# Substitutions in a nanobody against an Aeromicrobium MarR-type protein

The target was the HTH marR-type domain-containing protein from an unclassified Aeromicrobium.

Target sequence: MEPLGLLPREGAALLVLRSHGELTQARLGHHLGVDANTLVMILKKLESRGLVERRRDPVDRRRHLVGITVEGDDLRSQVDAAVEQVEARLLRRLDEDEMVTLRELLFLVDDVVGRHRRLAEDP

Starting nanobody (VHH), numbered sequentially along the chain: DVQLVESGGGLVQAGGSLRVSCAASGRTSSTKIMGWFRQAPGKEREFVAAIYWPSGSTYYADSVKGRFTISRDSAKNTVYLQMNSLKPEDTAVYYCAATRSRTVSVRYRPEEYDYWGQGTQVTVSS

A model of the two together, with the target as the first chain:
Amino acid sequence: MEPLGLLPREGAALLVLRSHGELTQARLGHHLGVDANTLVMILKKLESRGLVERRRDPVDRRRHLVGITVEGDDLRSQVDAAVEQVEARLLRRLDEDEMVTLRELLFLVDDVVGRHRRLAEDP
Amino acid sequence: DVQLVESGGGLVQAGGSLRVSCAASGRTSSTKIMGWFRQAPGKEREFVAAIYWPSGSTYYADSVKGRFTISRDSAKNTVYLQMNSLKPEDTAVYYCAATRSRTVSVRYRPEEYDYWGQGTQVTVSS
């Protein structure tokens, strides 16, 4: 969680790309439910961190295909493994809906804790 | 302008082991994924295993998982494929390949690889 530094929709973009392979920007935006401007900002951040890459569609050079990189896939897997470990150890008495809800809350808490940790080294 | 040279192929009995190597030279710093493919007579070239050079992450075809191990020696720019519990259906020419792409979905597709070796024959007798 600490190495992520991603907002929820940025992490969702990696998951969608892992599941679908390469997608056009339009298709990715549709899956994420975000407008074009928001998507550009998401992709700019992910690209600057080397987590996705764009290439021109060889069939239609007016379009770009977006794909998850090995770094992006590895980062997403680290998140999934951490969540799965928490669920297995601490929350095995919860039903599936409760587990999904708590997992999403733990992602949000971890993101906030990670930011506070970095700021605390610079009081 | 990357050259790939495979070595280590040969004849081995079923159940045996063999290690093939692929030495990379030239402008290797831009290659990100290196992989092994194989081609049996009359068949299309198929994915065997790949390694992502920056992190060492590895990927395997289902048919070889648990039997084959891909590894690297960064100092020598060399990739290895350790093949254990070999079967007659593993008989093929084994090709080393490299691509500059970092996109995960590319690793399975031979058309996405920029550089290829000449291949080394692996024959598994029953």

All structures and binding outcomes described here were computed rather than measured.

## Trial 1: R102->N

With R102->N in the binder's CDR3, predicted binding was weaker than for the parent sequence, here the starting design. A long, positively charged side chain became a short, neutral amide. Neither version could be placed reliably on the target, so contacts could not explain the loss, and the substitution was dropped.

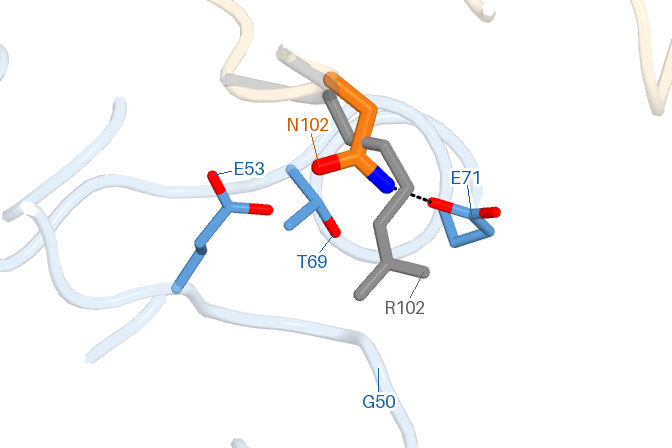
R102->N beside target G50, E53, T69 and E71, with the old side chain gray, the new one orange and target residues blue. These views use one predicted model apiece and draw its polar contacts as dashes; the description keeps to bonds found in a majority of the models.

## Trial 2: Y52->R

Against the parent sequence, Y52->R in CDR2 likely lost on predicted binding. It exchanged an aromatic ring and its hydroxyl for a flexible cation. No dependable binding mode emerged to show which mattered, and Y52 stayed.

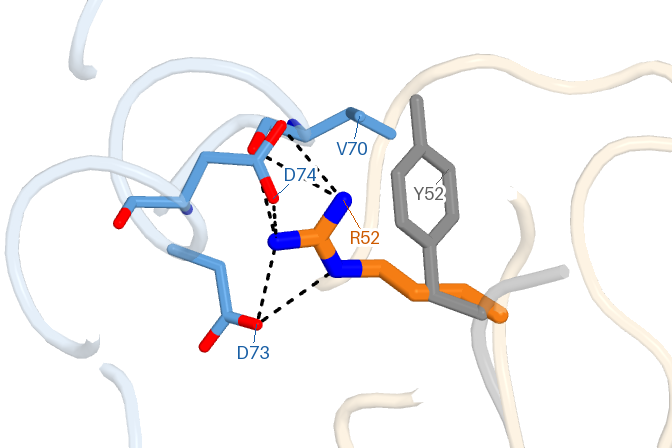
Y52->R near target V70, D73 and D74, with the old binder laid onto the new pose.

## Trial 3: T103->H

The T103->H substitution in CDR3 compromised predicted affinity. A larger imidazole replaced the small, branched threonine, but the binder's placement remained too uncertain to suggest a cause. Threonine was retained.

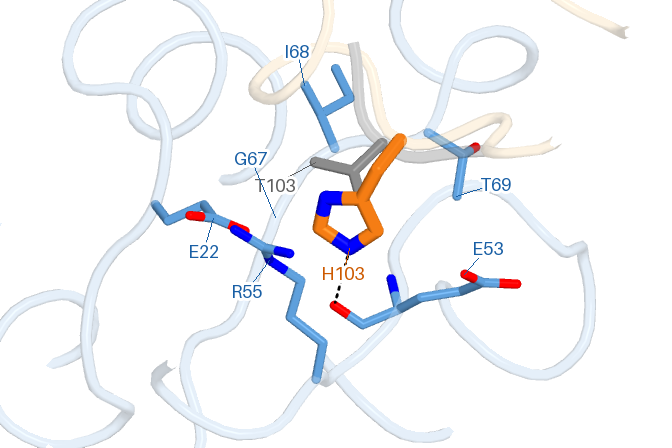
T103->H among target E22, E53, R55, G67, I68 and T69.

## Trial 4: S101->K

S101->K within CDR3 was predicted to disfavor binding. Lysine added length and a positive charge where serine had offered a small hydroxyl. The complex was still poorly defined, and the substitution was discarded.

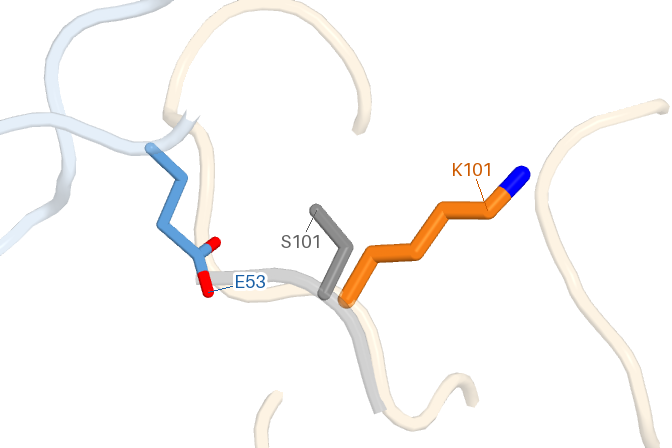
S101->K beside target E53.

## Trial 5: S105->N

With S105->N in CDR3, modelled binding was weaker than for the parent sequence. The side chain stayed polar and neutral but grew to an amide. There were no trustworthy contacts to compare, and S105 remained.

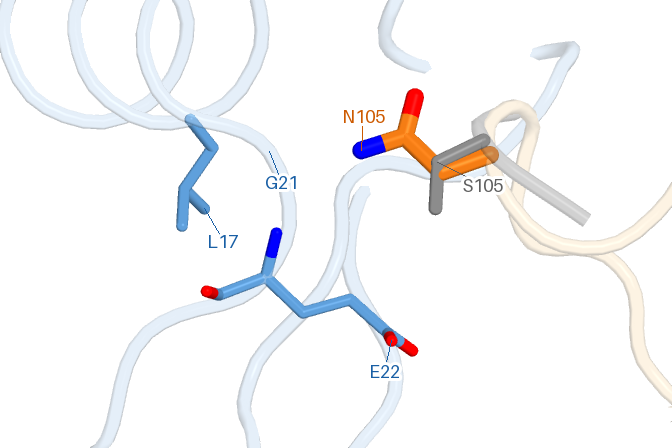
S105->N near target L17, G21 and E22.

## Trial 6: S57->G

Against the parent sequence, S57->G in CDR2 likely lost on computed binding. Glycine removes the hydroxyl and loosens the backbone, although without a settled pose neither effect could be blamed. Serine was kept.

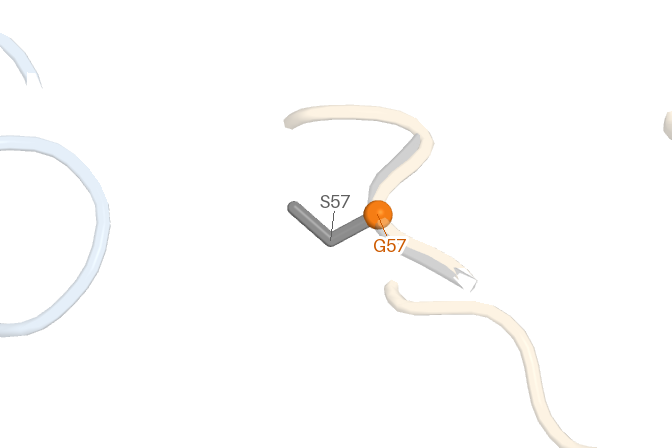
S57->G, with the old binder laid onto the new pose and no target residue close enough to draw.

## Trial 7: T103->K

The T103->K substitution lowered predicted affinity and was not kept. Like histidine, lysine put a larger polar group at this CDR3 position. That may have been a poor match, but no reliable contacts were available to check the idea.

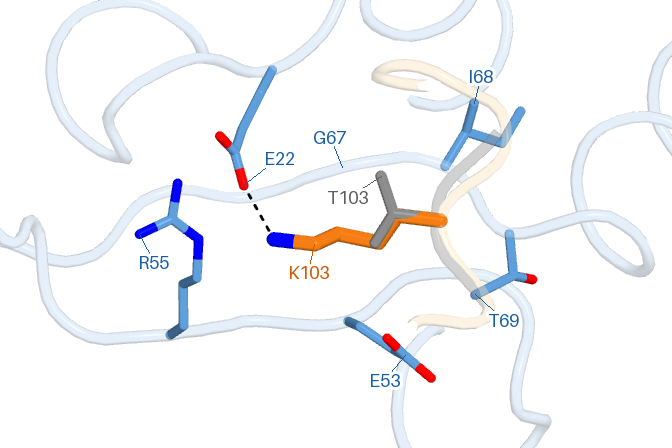
T103->K among target E22, E53, R55, G67, I68 and T69.

## Trial 8: Y52->R, S101->H, T103->Y and S105->R

Together, Y52->R in CDR2 and S101->H, T103->Y and S105->R in CDR3 disfavored predicted binding. The set added two arginines and enlarged three small loop residues without producing a well-defined complex. The loss could not be assigned to any one change, and the starting design remained the parent sequence.

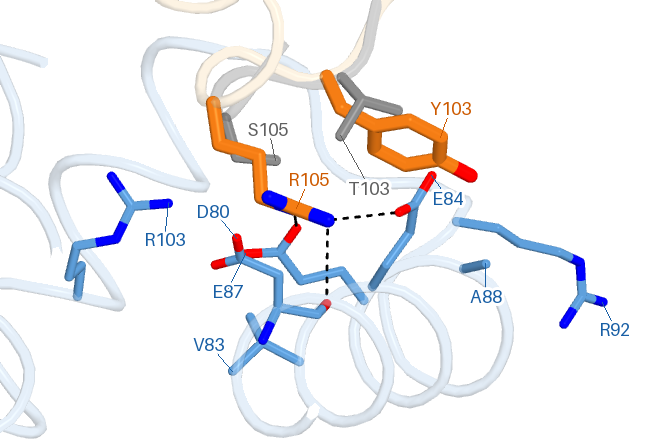
T103->Y and S105->R near target D80, V83, E84, E87, A88, R92 and R103, with the old binder laid onto the new pose.

## Trial 9: R102->A

With R102->A in place, predicted binding was stronger than for the parent sequence, and the binder now took a well-defined position. In CDR3, A102 rested against target T69, while its backbone hydrogen-bonded to target E53 and to the backbone of target V70.

Those bonds require no long side chain, so a compact residue may have helped this version of the loop settle. Removing the charge seemed insufficient by itself, since asparagine had fared worse than arginine. R102->A was carried forward.

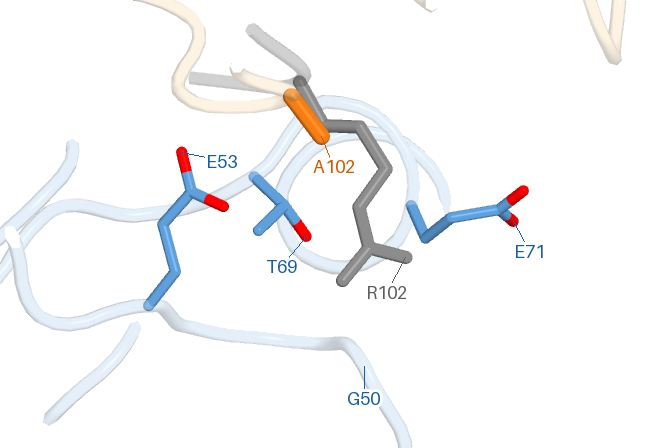
R102->A beside target G50, E53, T69 and E71.

## Trial 10: S55->K

Against the new parent sequence, S55->K in CDR2 likely tied on predicted binding. Serine had only grazed target D74, whereas lysine lay against target E71 and formed a salt bridge with it. The cost of desolvating and ordering a flexible lysine may have cancelled that attraction. S55 stayed.

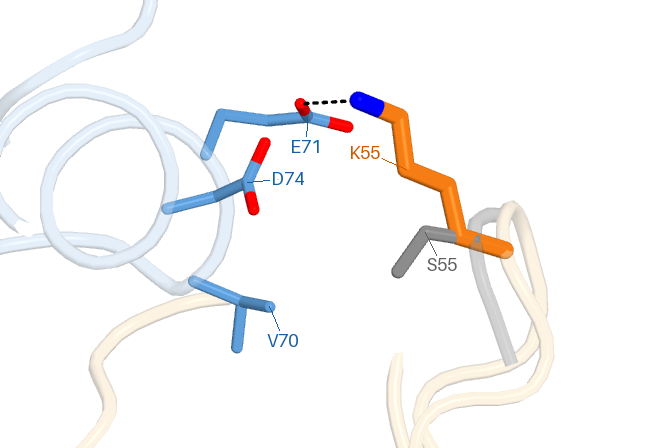
S55->K near target V70, E71 and D74.

## Trial 11: A102->H

The A102->H substitution severely compromised predicted affinity. Alanine had contacted target E53, T69 and V70, but with histidine the binder could no longer be placed reliably. A rigid ring close to the backbone may have obstructed the loop's approach to the target. Alanine was retained.

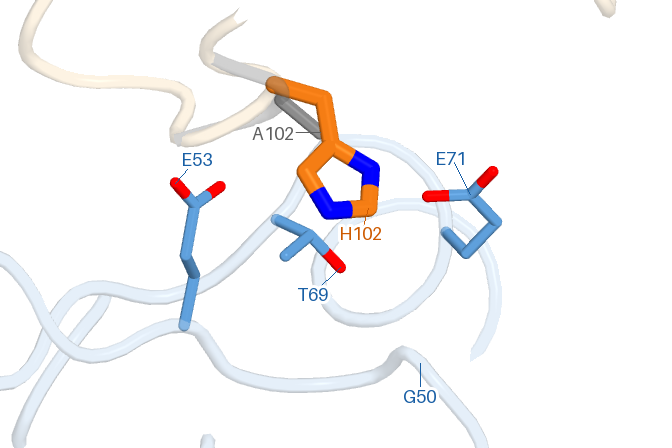
A102->H beside target G50, E53, T69 and E71.

## Trial 12: I33->L, Y52->N, T103->V and S105->V

I33->L in CDR1, Y52->N in CDR2, and T103->V and S105->V in CDR3 together strongly disfavored modelled binding. In the parent sequence, I33 had only brushed target V70, as had S105 the target's G21 and E22. Binder Y52 had packed against target V70 and E71 and hydrogen-bonded to E71. Binder T103 had sat against target E22, E53 and G67, with hydrogen bonds to E53.

The variant had no dependable pose. Losing the tyrosine ring or the threonine hydroxyl was a plausible cause, but neither was isolated. All four substitutions were dropped.

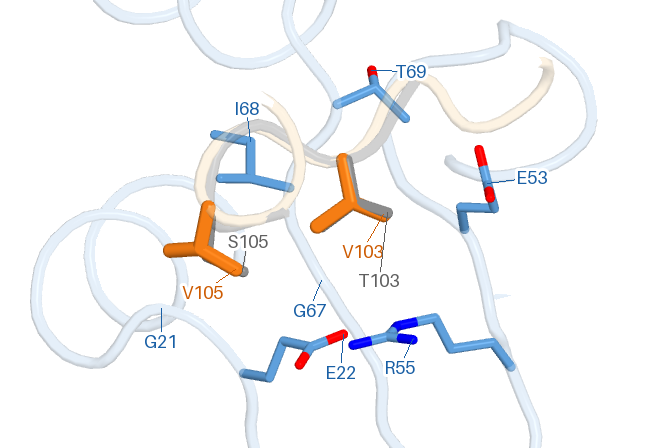
T103->V and S105->V among target G21, E22, E53, R55, G67, I68 and T69.

## Trial 13: A102->R, T103->I, S105->G and R107->L

With A102->R, T103->I, S105->G and R107->L in CDR3, predicted binding was far stronger than for the parent sequence. The restored R102 kept the packing against target T69 and the backbone pairing with target V70. It engaged target E53 through packing and a salt bridge in place of alanine's backbone hydrogen bond. Binder I103 gave up threonine's hydrogen bonds to target E53 but covered target R55 as well as E22, E53 and G67, plausibly because isoleucine suits the aliphatic stems of these charged residues.

Binder G105 only skimmed target G21, and position 107 made no persistent contact before or after. Elsewhere, binder Y59 gained a hydrogen bond to target D73, and binder V106 came to rest against target E22. Binder V104 traded packing against target T69 for target R18, while binder S101 lost a hydrogen bond to target E53.

Arginine at 102 had earlier been inferior to alanine, so its value may have depended on the surrounding loop. No single substitution could be credited, and all four were carried forward.

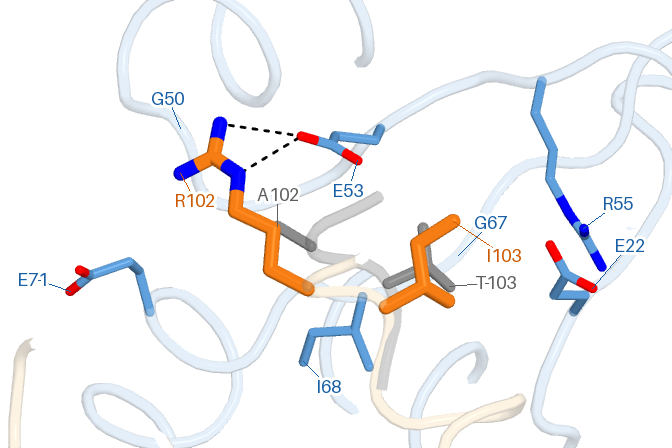
T103->I and A102->R among target E22, G50, E53, R55, G67, I68 and E71.

## Trial 14: Y52->W, S57->A, Y59->K and V104->I

Against the parent sequence, Y52->W, S57->A and Y59->K in CDR2 with V104->I in CDR3 likely lost on predicted binding, by a wide margin. Binder Y52, S57 and Y59 had hydrogen-bonded to target E71, D74 and D73 respectively, with both rings against target V70. Binder V104 had paired backbones with target I68 and nestled among target R18, I68, V70 and D73.

The variant could not be placed with confidence. It removed three hydroxyls facing an acidic helix and enlarged a closely surrounded valine, any of which may have contributed. The set was discarded.

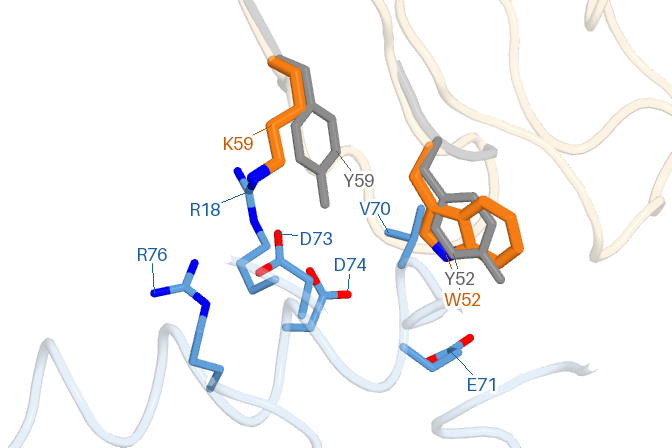
Y59->K and Y52->W near target R18, V70, E71, D73, D74 and R76, with the variant laid onto the earlier design's pose.

## Trial 15: G105->H

The G105->H substitution in CDR3 boosted predicted affinity. Glycine had scarcely reached target G21, whereas histidine packed against target R18 and G21 and hydrogen-bonded to the R18 backbone. These gains apparently outweighed the lost contact between binder V106 and target E22.

Imidazole offers both a flat face and a polar nitrogen, which probably suited this patch. Asparagine had not helped here, though it was tried in a different version of the loop. G105->H was carried forward.

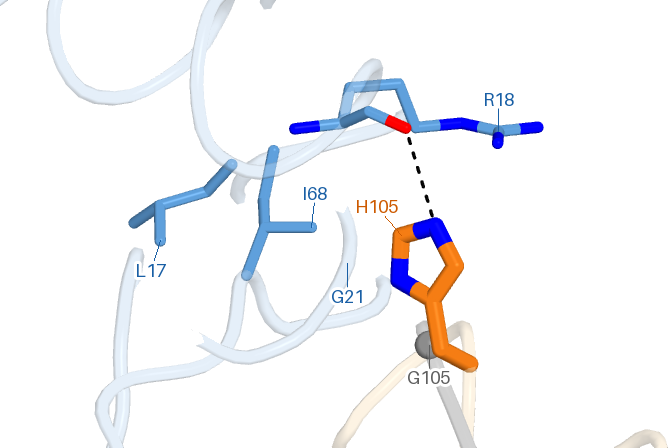
G105->H near target L17, R18, G21 and I68.

## Trial 16: Y59->W

Y59->W within CDR2 was predicted to disfavor binding. Tryptophan still lay against target V70 but lacked tyrosine's hydrogen bond to target D73. Binder S55 and S57 also lost their hydrogen bonds to target D74, and binder R102 its packing against target E53, although binder H105 gained a hydrogen bond to target R18. The bulkier ring may have shifted CDR2 on the acidic helix. Y59 was retained.

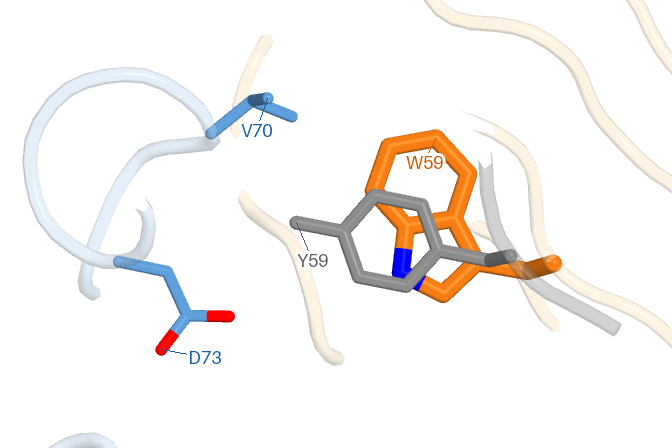
Y59->W beside target V70 and D73.

## The best design and what the target favored

The best design came from trial 15: DVQLVESGGGLVQAGGSLRVSCAASGRTSSTKIMGWFRQAPGKEREFVAAIYWPSGSTYYADSVKGRFTISRDSAKNTVYLQMNSLKPEDTAVYYCAATRSRIVHVLYRPEEYDYWGQGTQVTVSS

It differed from the start by T103->I, S105->H and R107->L, and was predicted to bind far better, with a confidently modelled interface.

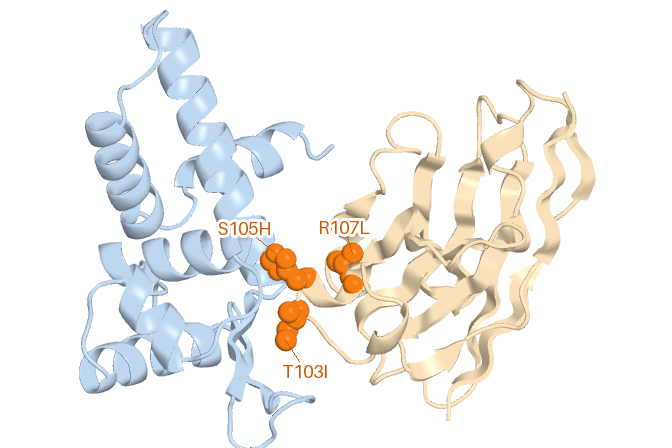
The whole final complex, with the target pale blue, the binder pale orange and the side chains that differ from the start as orange spheres.

The predictions favored a CDR3 whose backbone paired with target V70 and I68 through binder positions 102 and 104. Alanine served at 102 in the starting loop, while arginine in the final loop formed salt bridges with target E53 and E71. The best design had branched hydrophobic side chains at 103 and 104, and a histidine at 105 against target R18 and G21. Binder R109 and E112 added salt bridges to target E22 and R55 respectively, although R109 also lay near the like-charged R55, and neither binder residue was varied.

In CDR2, the predictions favored hydroxyls facing the target's acidic helix: tyrosines at 52 and 59 to cover target V70 and bond to E71 and D73, and serines at 55 and 57 to reach target D74. They argued against asparagine or histidine at binder position 102, histidine or lysine at 103, and tryptophan at 59. Despite the site's acidity, no single substitution to lysine or arginine improved predicted binding.